# Side chains at the interface of a minibinder and a DUF1349 protein

The target was a DUF1349 domain-containing protein from Bacilli, possibly just one domain of the full protein. Its binding site consisted mostly of loops, with a few strand residues.

Target sequence: MAKPTLLEEKFESKELNSLLQWRVEPQKWFIDTQSSQLVLNTDPKTDFWQKTHYGFENDNGHFLYMKTEKNFRMTTKVKAQPNAKYDHAGLMIRYSKDVWVKTSLEYITNSLSKLGVVVTNQGFSDWSTQYVQDKDIDLYFRISRIAQNCYIDFSWDGEEWMQMRIAHLDIPDDSPISAGLFACSPQGKDQTVRFDFLTIEELSSDPNEAYL

Starting minibinder, 72 residues: GIEELRKELNQLMQDFYYMVEYYGEDNPESDSLLRRAMAIVKNGTEEELREMIKEVRKELDALYEKYGVEEF

A model of the two together, with the target as the first chain:
């Protein structure tokens, strides 16, 4: 059965889909209609993080999103050109500053990046990572939300998906949640990030759909 | 107000932490400063926040000078 589309943004026109809005709009972004990409440059010292380790609290990352109460699968393809340690970009779902999930490739050095997921519940962030040797690679990310659970996957080619994490979100049942693209430069600025598309498809309540 | 001081200390702690990590300046003194700053950002009085901001700013500026880094 074909899944209904909640959003299909291919970045083919100069204007964003009217369902999308910015939280912390970057000072520099545009749609490159020649490449069909959203292009942005990160503002300085932007991040999403709550407390864990030294108590840092950040809720000023760039987030382009729509809001929905439905179950969904959200997918993108992203390439970042990091220029400072911890530059990262990818997908996010956010209920509040204290409850959210982000997934991204996070730059450490030219030969080492951290592919991972941060889950924040009750205002405490929990980061899982794996090392990737390349920094300038295209990656596909996918987050499926089914009720209070999320399923986070990545892919090298957009066809074979590797699960990074299953996580619980501490939200009321059937809560509306914000879903979209994010980018951050916690220690730096002016990372260039390109997104090829953002799609959001509706899912049923069957958790097996997160694996299809 | 107190919330503004907490935001300021929060950012200074991060700036200091990143300088320490990037230039290999992690040692017992920097660890102690960060642990004390974390306690004060969570539970400090306005006076304690102002004092910790001064202390972290001083140490951060010393690192910026040592490594020739311009703040942005």
């Amino acid at each position: 059965m074909a899944k209904p589309t909640l959003l299909e943004e291919k970045f083919e026109s100069k204007e964003l889909n009217s369902l999308l809005q910015w939280r912390v709009e970057p000072q520099k972004w545009f749609i490159d209609t020649q490449s069909s990409q959203l292009v942005l440059n990160t503002d300085p010292k932007t991040d999403f993080w709550q407390k864990t380790h030294y108590g840092f609290e950040n809720d000023n990352g760039h987030f382009l999103y729509m809001k929905t109460e439905k179950n969904f699968r959200m997918t993108t393809k992203v390439k970042a050109q990091p220029n400072a340690k911890y530059d990262h970009a990818g997908l996010m779902i956010r209920y509040s500053k204290d409850v959210w999930v982000k997934t991204s490739l996070e730059y450490i050095t030219n030969s080492l990046s951290k592919l991972g997921v941060v889950v924040t519940n009750q205002g405490f962030s929990d980061w899982s990572t794996q090392y990737v040797q390349d920094k300038d690679i295209d990656l596909y990310f996918r987050i499926s939300r089914i009720a209070q659970n999320c399923y986070i996957d990545f892919s090298w080619d957009g066809e074979e998906w590797m699960q990074m994490r299953i996580a619980h979100l501490d939200i009321p049942d059937d809560s509306p949640i914000s879903a979209g693209l994010f980018a951050c430069s916690p220690q730096g600025k002016d990372q260039t990030v390109r997104f090829d598309f953002l799609t959001i498809e509706e899912l049923s309540s069957d958790p097996n759909e997160a694996y299809l | 107000g107190i919330e503004e001081l907490r935001k300021e200390l929060n950012q200074l702690m991060q700036d200091f932490y990143y300088m320490v990590e990037y230039y290999g300046e992690d040692n017992p003194e920097s660890d102690s400063l960060l642990r004390r700053a974390m306690a004060i950002v969570k539970n400090g009085t306005e006076e304690e926040l102002r004092e910790m901001i001064k202390e972290v700013r001083k140490e951060l500026d010393a690192l910026y000078e040592k490594y020739g880094v311009e703040e942005f």

One part of the target site ran from the aromatic-rich loop H53, Y54, G55 and F56 into strand residues E57 and N58. The rest comprised P44, K45, K85, Y86 and the loop from P186 to K189. The binder met this surface with two helices and its C-terminal residue.

All structures and outcomes here were computed rather than measured. Each trial was built on, and compared with, the best design up to that point, called the template.

## Trial 1: L34->Y

L34->Y was predicted to strongly disfavor complex formation. In binder helix 2, L34 had rested against target Y54, whereas the mutant could not be placed reliably on the target. A rigid aromatic ring may have been too bulky for that space.

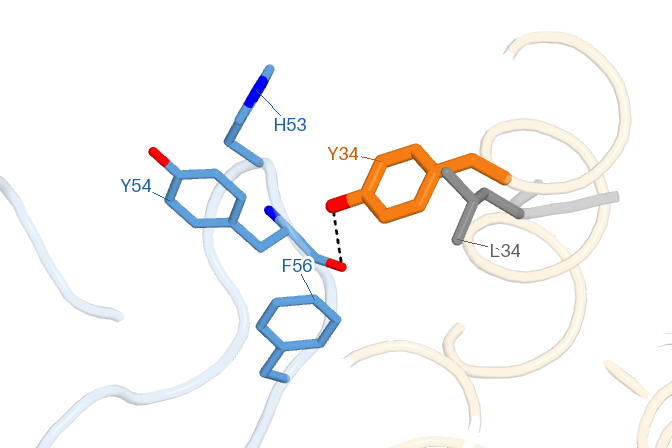
L34->Y with target H53, Y54 and F56, showing the old side chain in gray, the new one in orange and target residues in blue. Only one of the repeated predictions is pictured each time, with dashes for its possible hydrogen bonds; the description keeps to bonds found in a majority of the models.

## Trial 2: Y18->A

With Y18->A, the binder was expected to bind much less avidly. Y18 had reached from helix 1 to target Y86, P186 and Q187, and no convincing complex emerged without it. Aromatic rings pack well against proline and other rings, and a lone methyl group probably could not replace that surface.

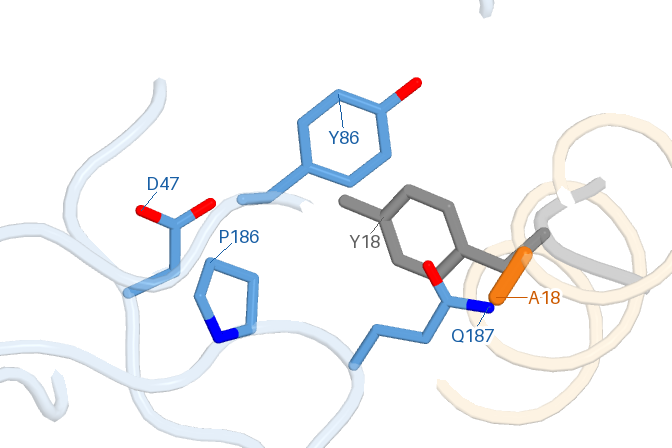
Y18->A overlaid on the earlier design's pose, with target D47, Y86, P186 and Q187.

## Trial 3: M13->A

M13->A produced far tighter predicted binding, and this variant became the template. M13 in helix 1 had leaned on target F56. Alanine only grazed that ring, but binder M38 now packed against it. The long methionine may have been crowding the site, so that trimming it let the helices settle better.

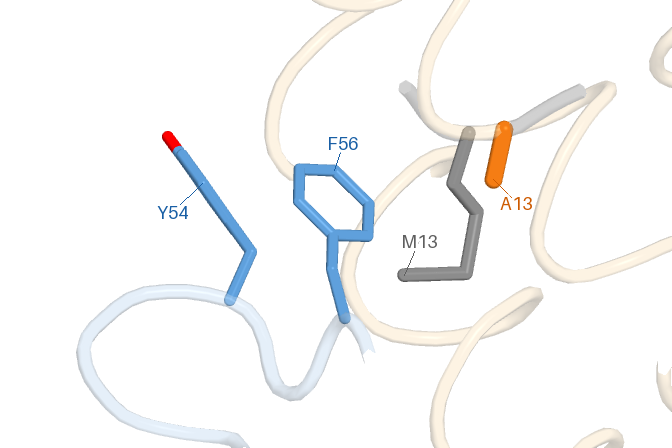
M13->A beside target Y54 and F56.

## Trial 4: N10->D, E21->I and F72->K

This variant's computed binding was far weaker than the template's. In helix 1, D10 lost the asparagine's hydrogen bond to the target E57 backbone. I21 still touched target Y86 but gave up the hydrogen bond to it and the salt bridge to target K85.

The terminal F72 had nestled among target P44, K45, G188 and K189, while lysine merely brushed A84 and Q187. Binder Y22 gained contact with target K85, and binder M38 left target G55. The damage could not be assigned to one mutation from this trial alone.

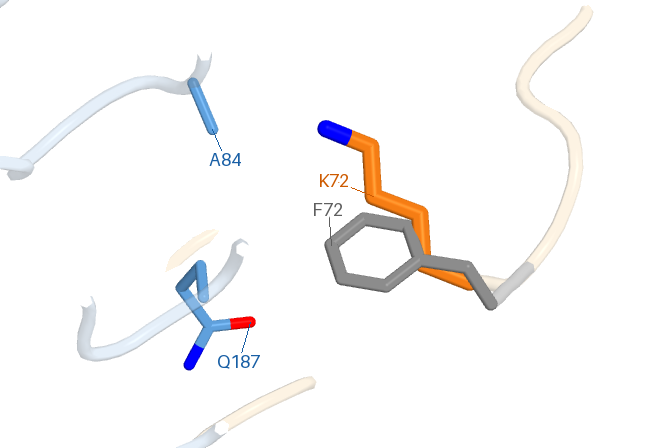
F72->K with target A84 and Q187, the old binder overlaid on the new pose.

## Trial 5: N10->Y

Relative to the template, N10->Y made a much poorer predicted binder, with no dependable binding arrangement. The small amide in helix 1 had hydrogen-bonded to the backbone of target E57. Tyrosine was probably too long to reproduce that geometry.

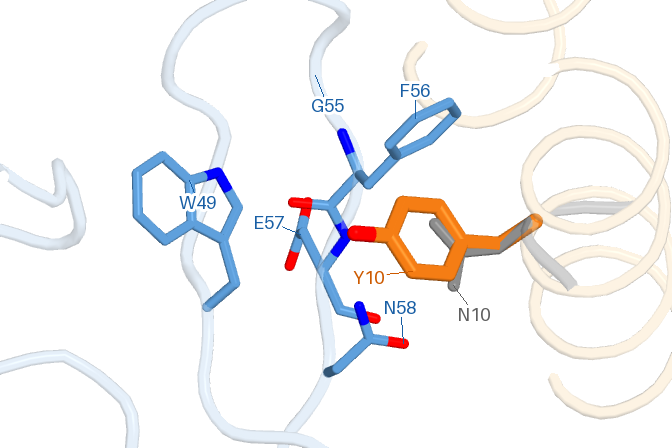
N10->Y overlaid on the earlier design's pose, with target W49, G55, F56, E57 and N58.

## Trial 6: Q14->I, D15->A and F72->A

Together, these mutations strongly disfavored complex formation in the model. In helix 1, I14 kept contact with target F56 but could not hydrogen-bond to N58, and A15 lost the salt bridge to target K45. At the terminus, A72 retained only a glancing contact with that lysine.

Binder Q11 traded packing against target K45 for a hydrogen bond to N58, and binder E21 stopped packing against target Y86. Losing so much around the target's K45 plausibly contributed, though the mutations were not separated.

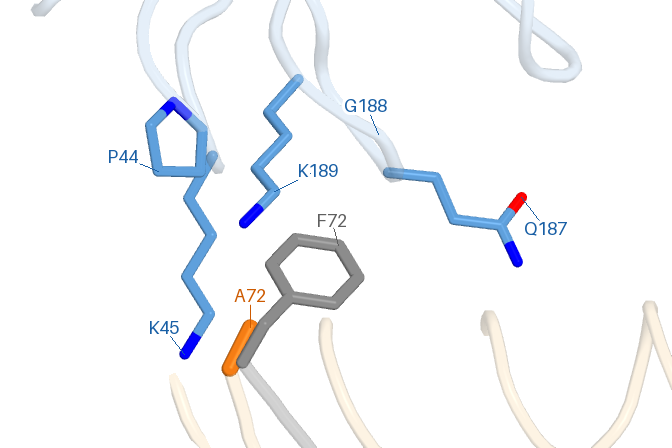
F72->A with target P44, K45, Q187, G188 and K189.

## Trial 7: Y17->Q

With Y17->Q, the binder was predicted to hold the target far less avidly. Y17 in helix 1 had lain against target Y54 and F56, and the mutant's placement was uncertain. A polar amide was presumably a poor partner for those rings.

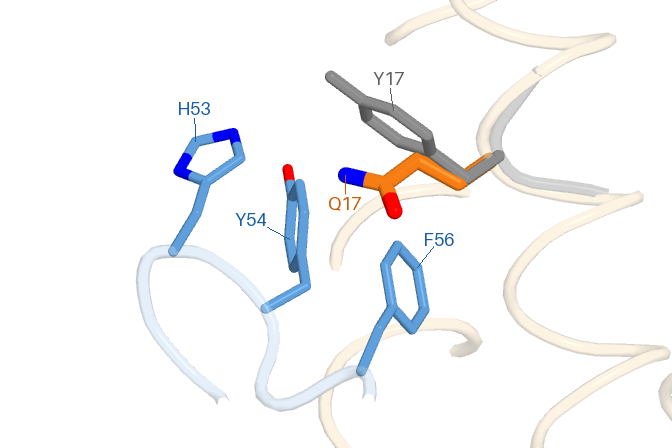
Y17->Q overlaid on the earlier design's pose, with target H53, Y54 and F56.

## Trial 8: M38->F

M38->F gave looser modelled binding than the template. From helix 2, methionine had touched both target G55 and F56. Phenylalanine kept only the glycine contact, although binder Y17 picked up target H53. A flexible chain may have followed this loop's contour better than a flat ring.

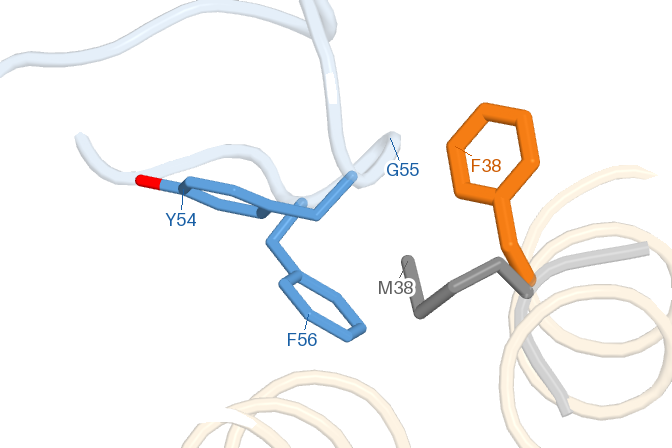
M38->F beside target Y54, G55 and F56.

## Trial 9: N10->D

For N10->D alone, predicted binding was far weaker than the template's. This helix 1 position lost its hydrogen bond to the target E57 backbone and only skimmed F56 and E57. Aspartate matches asparagine in size but lacks its hydrogen-bond donor and brings a negative charge near the target glutamate. Either could explain the loss, and this mutation may also have accounted for much of trial 4.

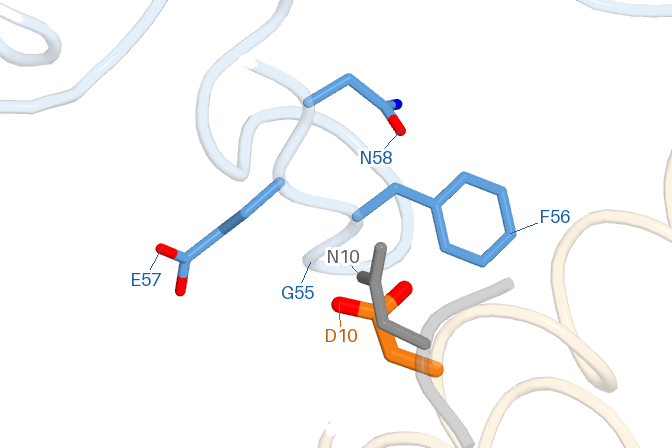
N10->D with target G55, F56, E57 and N58.

## Trial 10: Q11->Y, Q14->M and F72->Q

These mutations made a far poorer binder than the template, by prediction. In helix 1, position 11 left target K45 for faint contacts with N58 and N60. M14 lay against target F56 and N58 without the glutamine's hydrogen bond, and terminal Q72 scarcely reached target K45 and K189. As in trial 6, a polar contact and the terminal packing disappeared together, leaving their shares unknown.

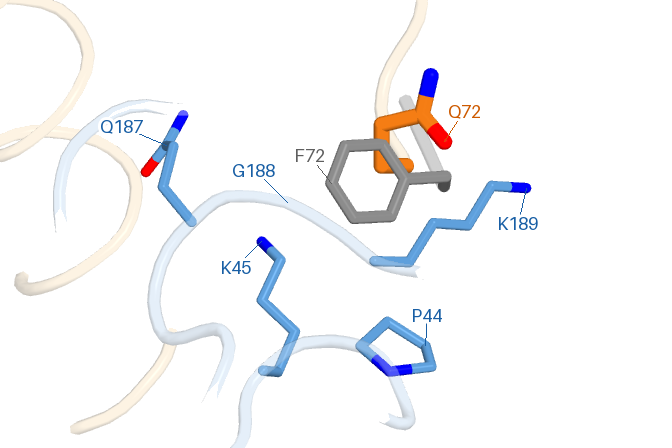
F72->Q with target P44, K45, Q187, G188 and K189.

## Trial 11: F72->H

F72->H was computed to disfavor complex formation. The terminal histidine still sat against target P44 and K45 and added a hydrogen bond to the Q187 backbone. However, packing against target G188 and K189 was lost, as was the binder's backbone hydrogen bond to target K45. This niche seemed to prefer the larger, less polar ring.

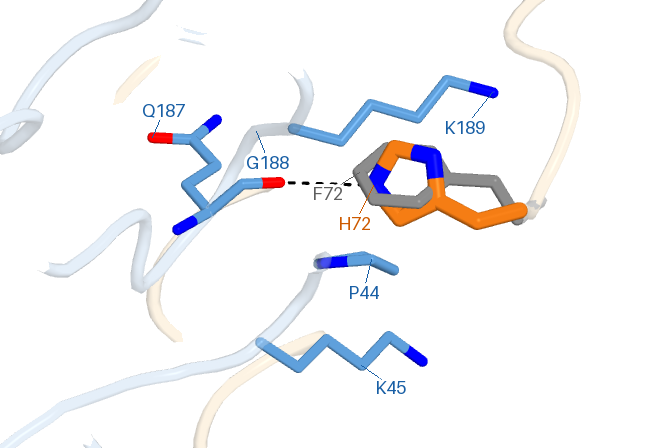
F72->H with target P44, K45, Q187, G188 and K189.

## Trial 12: Y18->E, E21->W and M38->F

With these mutations, the binder was expected to bind far less avidly, and no trustworthy complex was obtained. In the template, Y18 had covered target Y86, P186 and Q187, E21 had paired with target K85 and Y86, and M38 had met target G55 and F56. M38->F had already been unfavorable alone. Replacing a ring with a charge, and a charge with a bulky ring, in helix 1 may have compounded that.

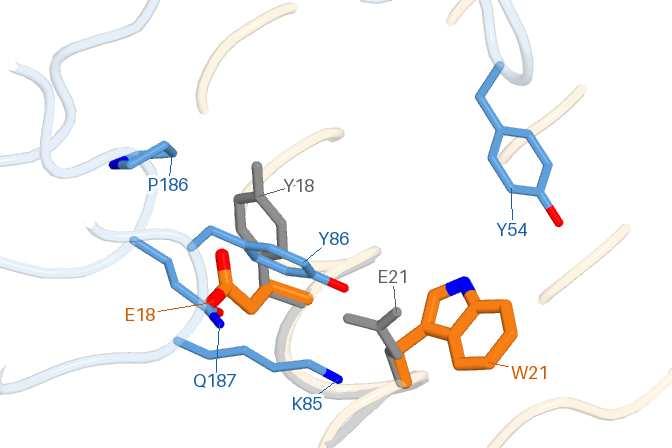
Y18->E and E21->W overlaid on the earlier design's pose, with target Y54, K85, Y86, P186 and Q187.

## Trial 13: D15->H, E21->H and R35->H

The three histidines produced much looser predicted binding, with no well-defined docking position. D15 and E21 in helix 1 had formed salt bridges to target K45 and K85, while R35 in helix 2 had rested on target Y54. Histidine is mostly uncharged at neutral pH and probably could not sustain those ion pairs, but no single cause was isolated.

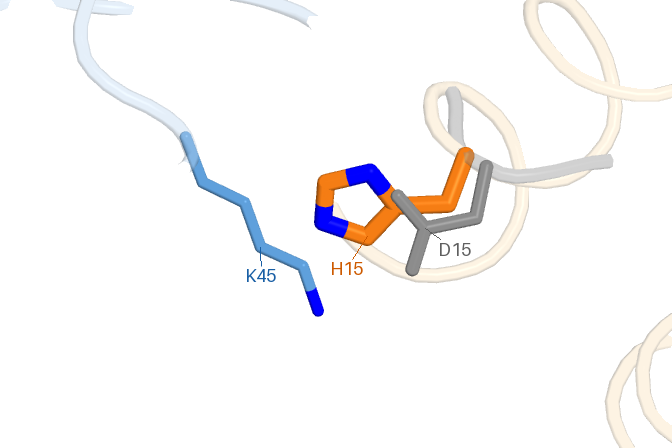
D15->H with target K45.

## Trial 14: L34->I

The L34->I variant's modelled binding was stronger than the template's, so the mutation was carried forward alongside M13->A. Isoleucine in helix 2 preserved the contact with target Y54 and also reached F56. Taken with the tyrosine in trial 1, this suggested that the spot suited a compact aliphatic residue whose branching fitted both rings.

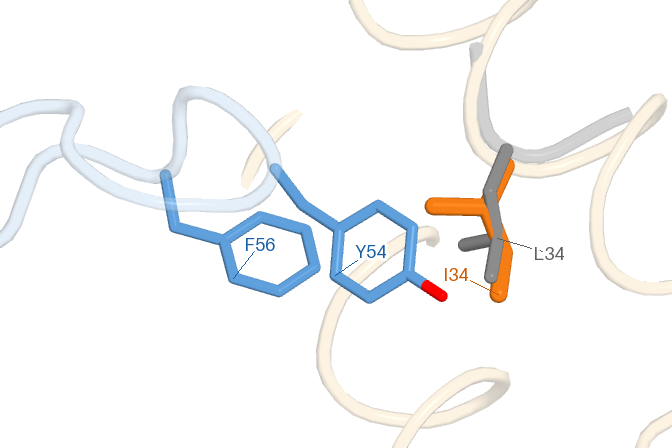
L34->I beside target Y54 and F56.

## Trial 15: Y17->L, S32->K and A39->E

Relative to the template, this combination made a better predicted binder, and all three mutations were kept. L17 in helix 1 packed against target Y54 and F56 as tyrosine had. Given the glutamine result, hydrophobic surface seemed more important there than aromaticity. Positions 32 and 39 in helix 2 made no lasting target contact before or after.

Binder N10 and D15 gained hydrogen bonds to target N58 and Q187, respectively. Meanwhile, binder D15 lost packing against target K45 but kept the salt bridge, binder Y18 left target P186, and binder E21 lost its salt bridge to target K85. These mixed changes did not clearly explain the gain, and no one mutation could be credited.

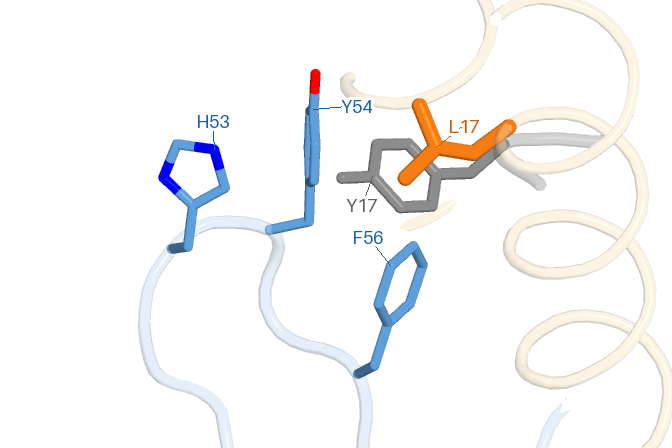
Y17->L beside target H53, Y54 and F56.

## The best design

The trial 15 variant ranked highest, with predicted binding far better than the start's and a confidently modelled interface. It carried M13->A, Y17->L, S32->K, L34->I and A39->E.

Final sequence: GIEELRKELNQLAQDFLYMVEYYGEDNPESDKLIRRAMEIVKNGTEEELREMIKEVRKELDALYEKYGVEEF

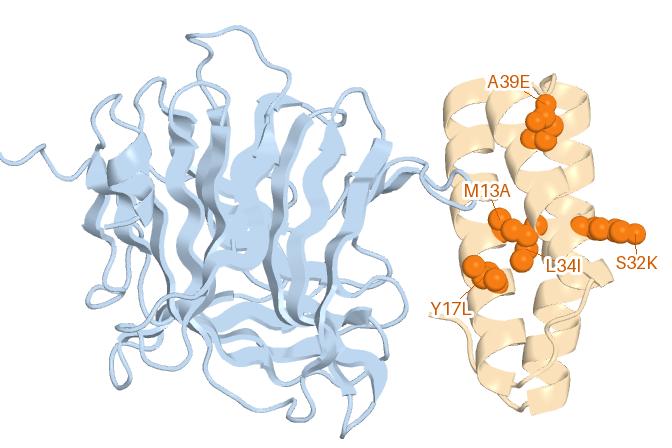
The whole final complex, with the target in pale blue, the binder in pale orange and side chains that differ from the start as orange spheres.

## What this target wants from a binder

Around target Y54, G55 and F56, the predictions favored well-fitted hydrophobic side chains over bulk: alanine at binder position 13, isoleucine at 34, methionine at 38, and leucine or tyrosine at 17. Rings were favored elsewhere, with binder Y18 against target Y86 and Q187, and binder F72 among target P44, K45, G188 and K189.

Among polar contacts, the clearest predicted preference was for binder N10, bonded to the target E57 backbone. The best design also kept Q14 facing target N58 and D15 facing target K45, although these were only ever changed in combinations.

The predictions argued against aromatic bulk at binder positions 10, 34 and 38, an acid at 10, glutamine at 17, removing the ring at 18, and a smaller or more polar residue at 72.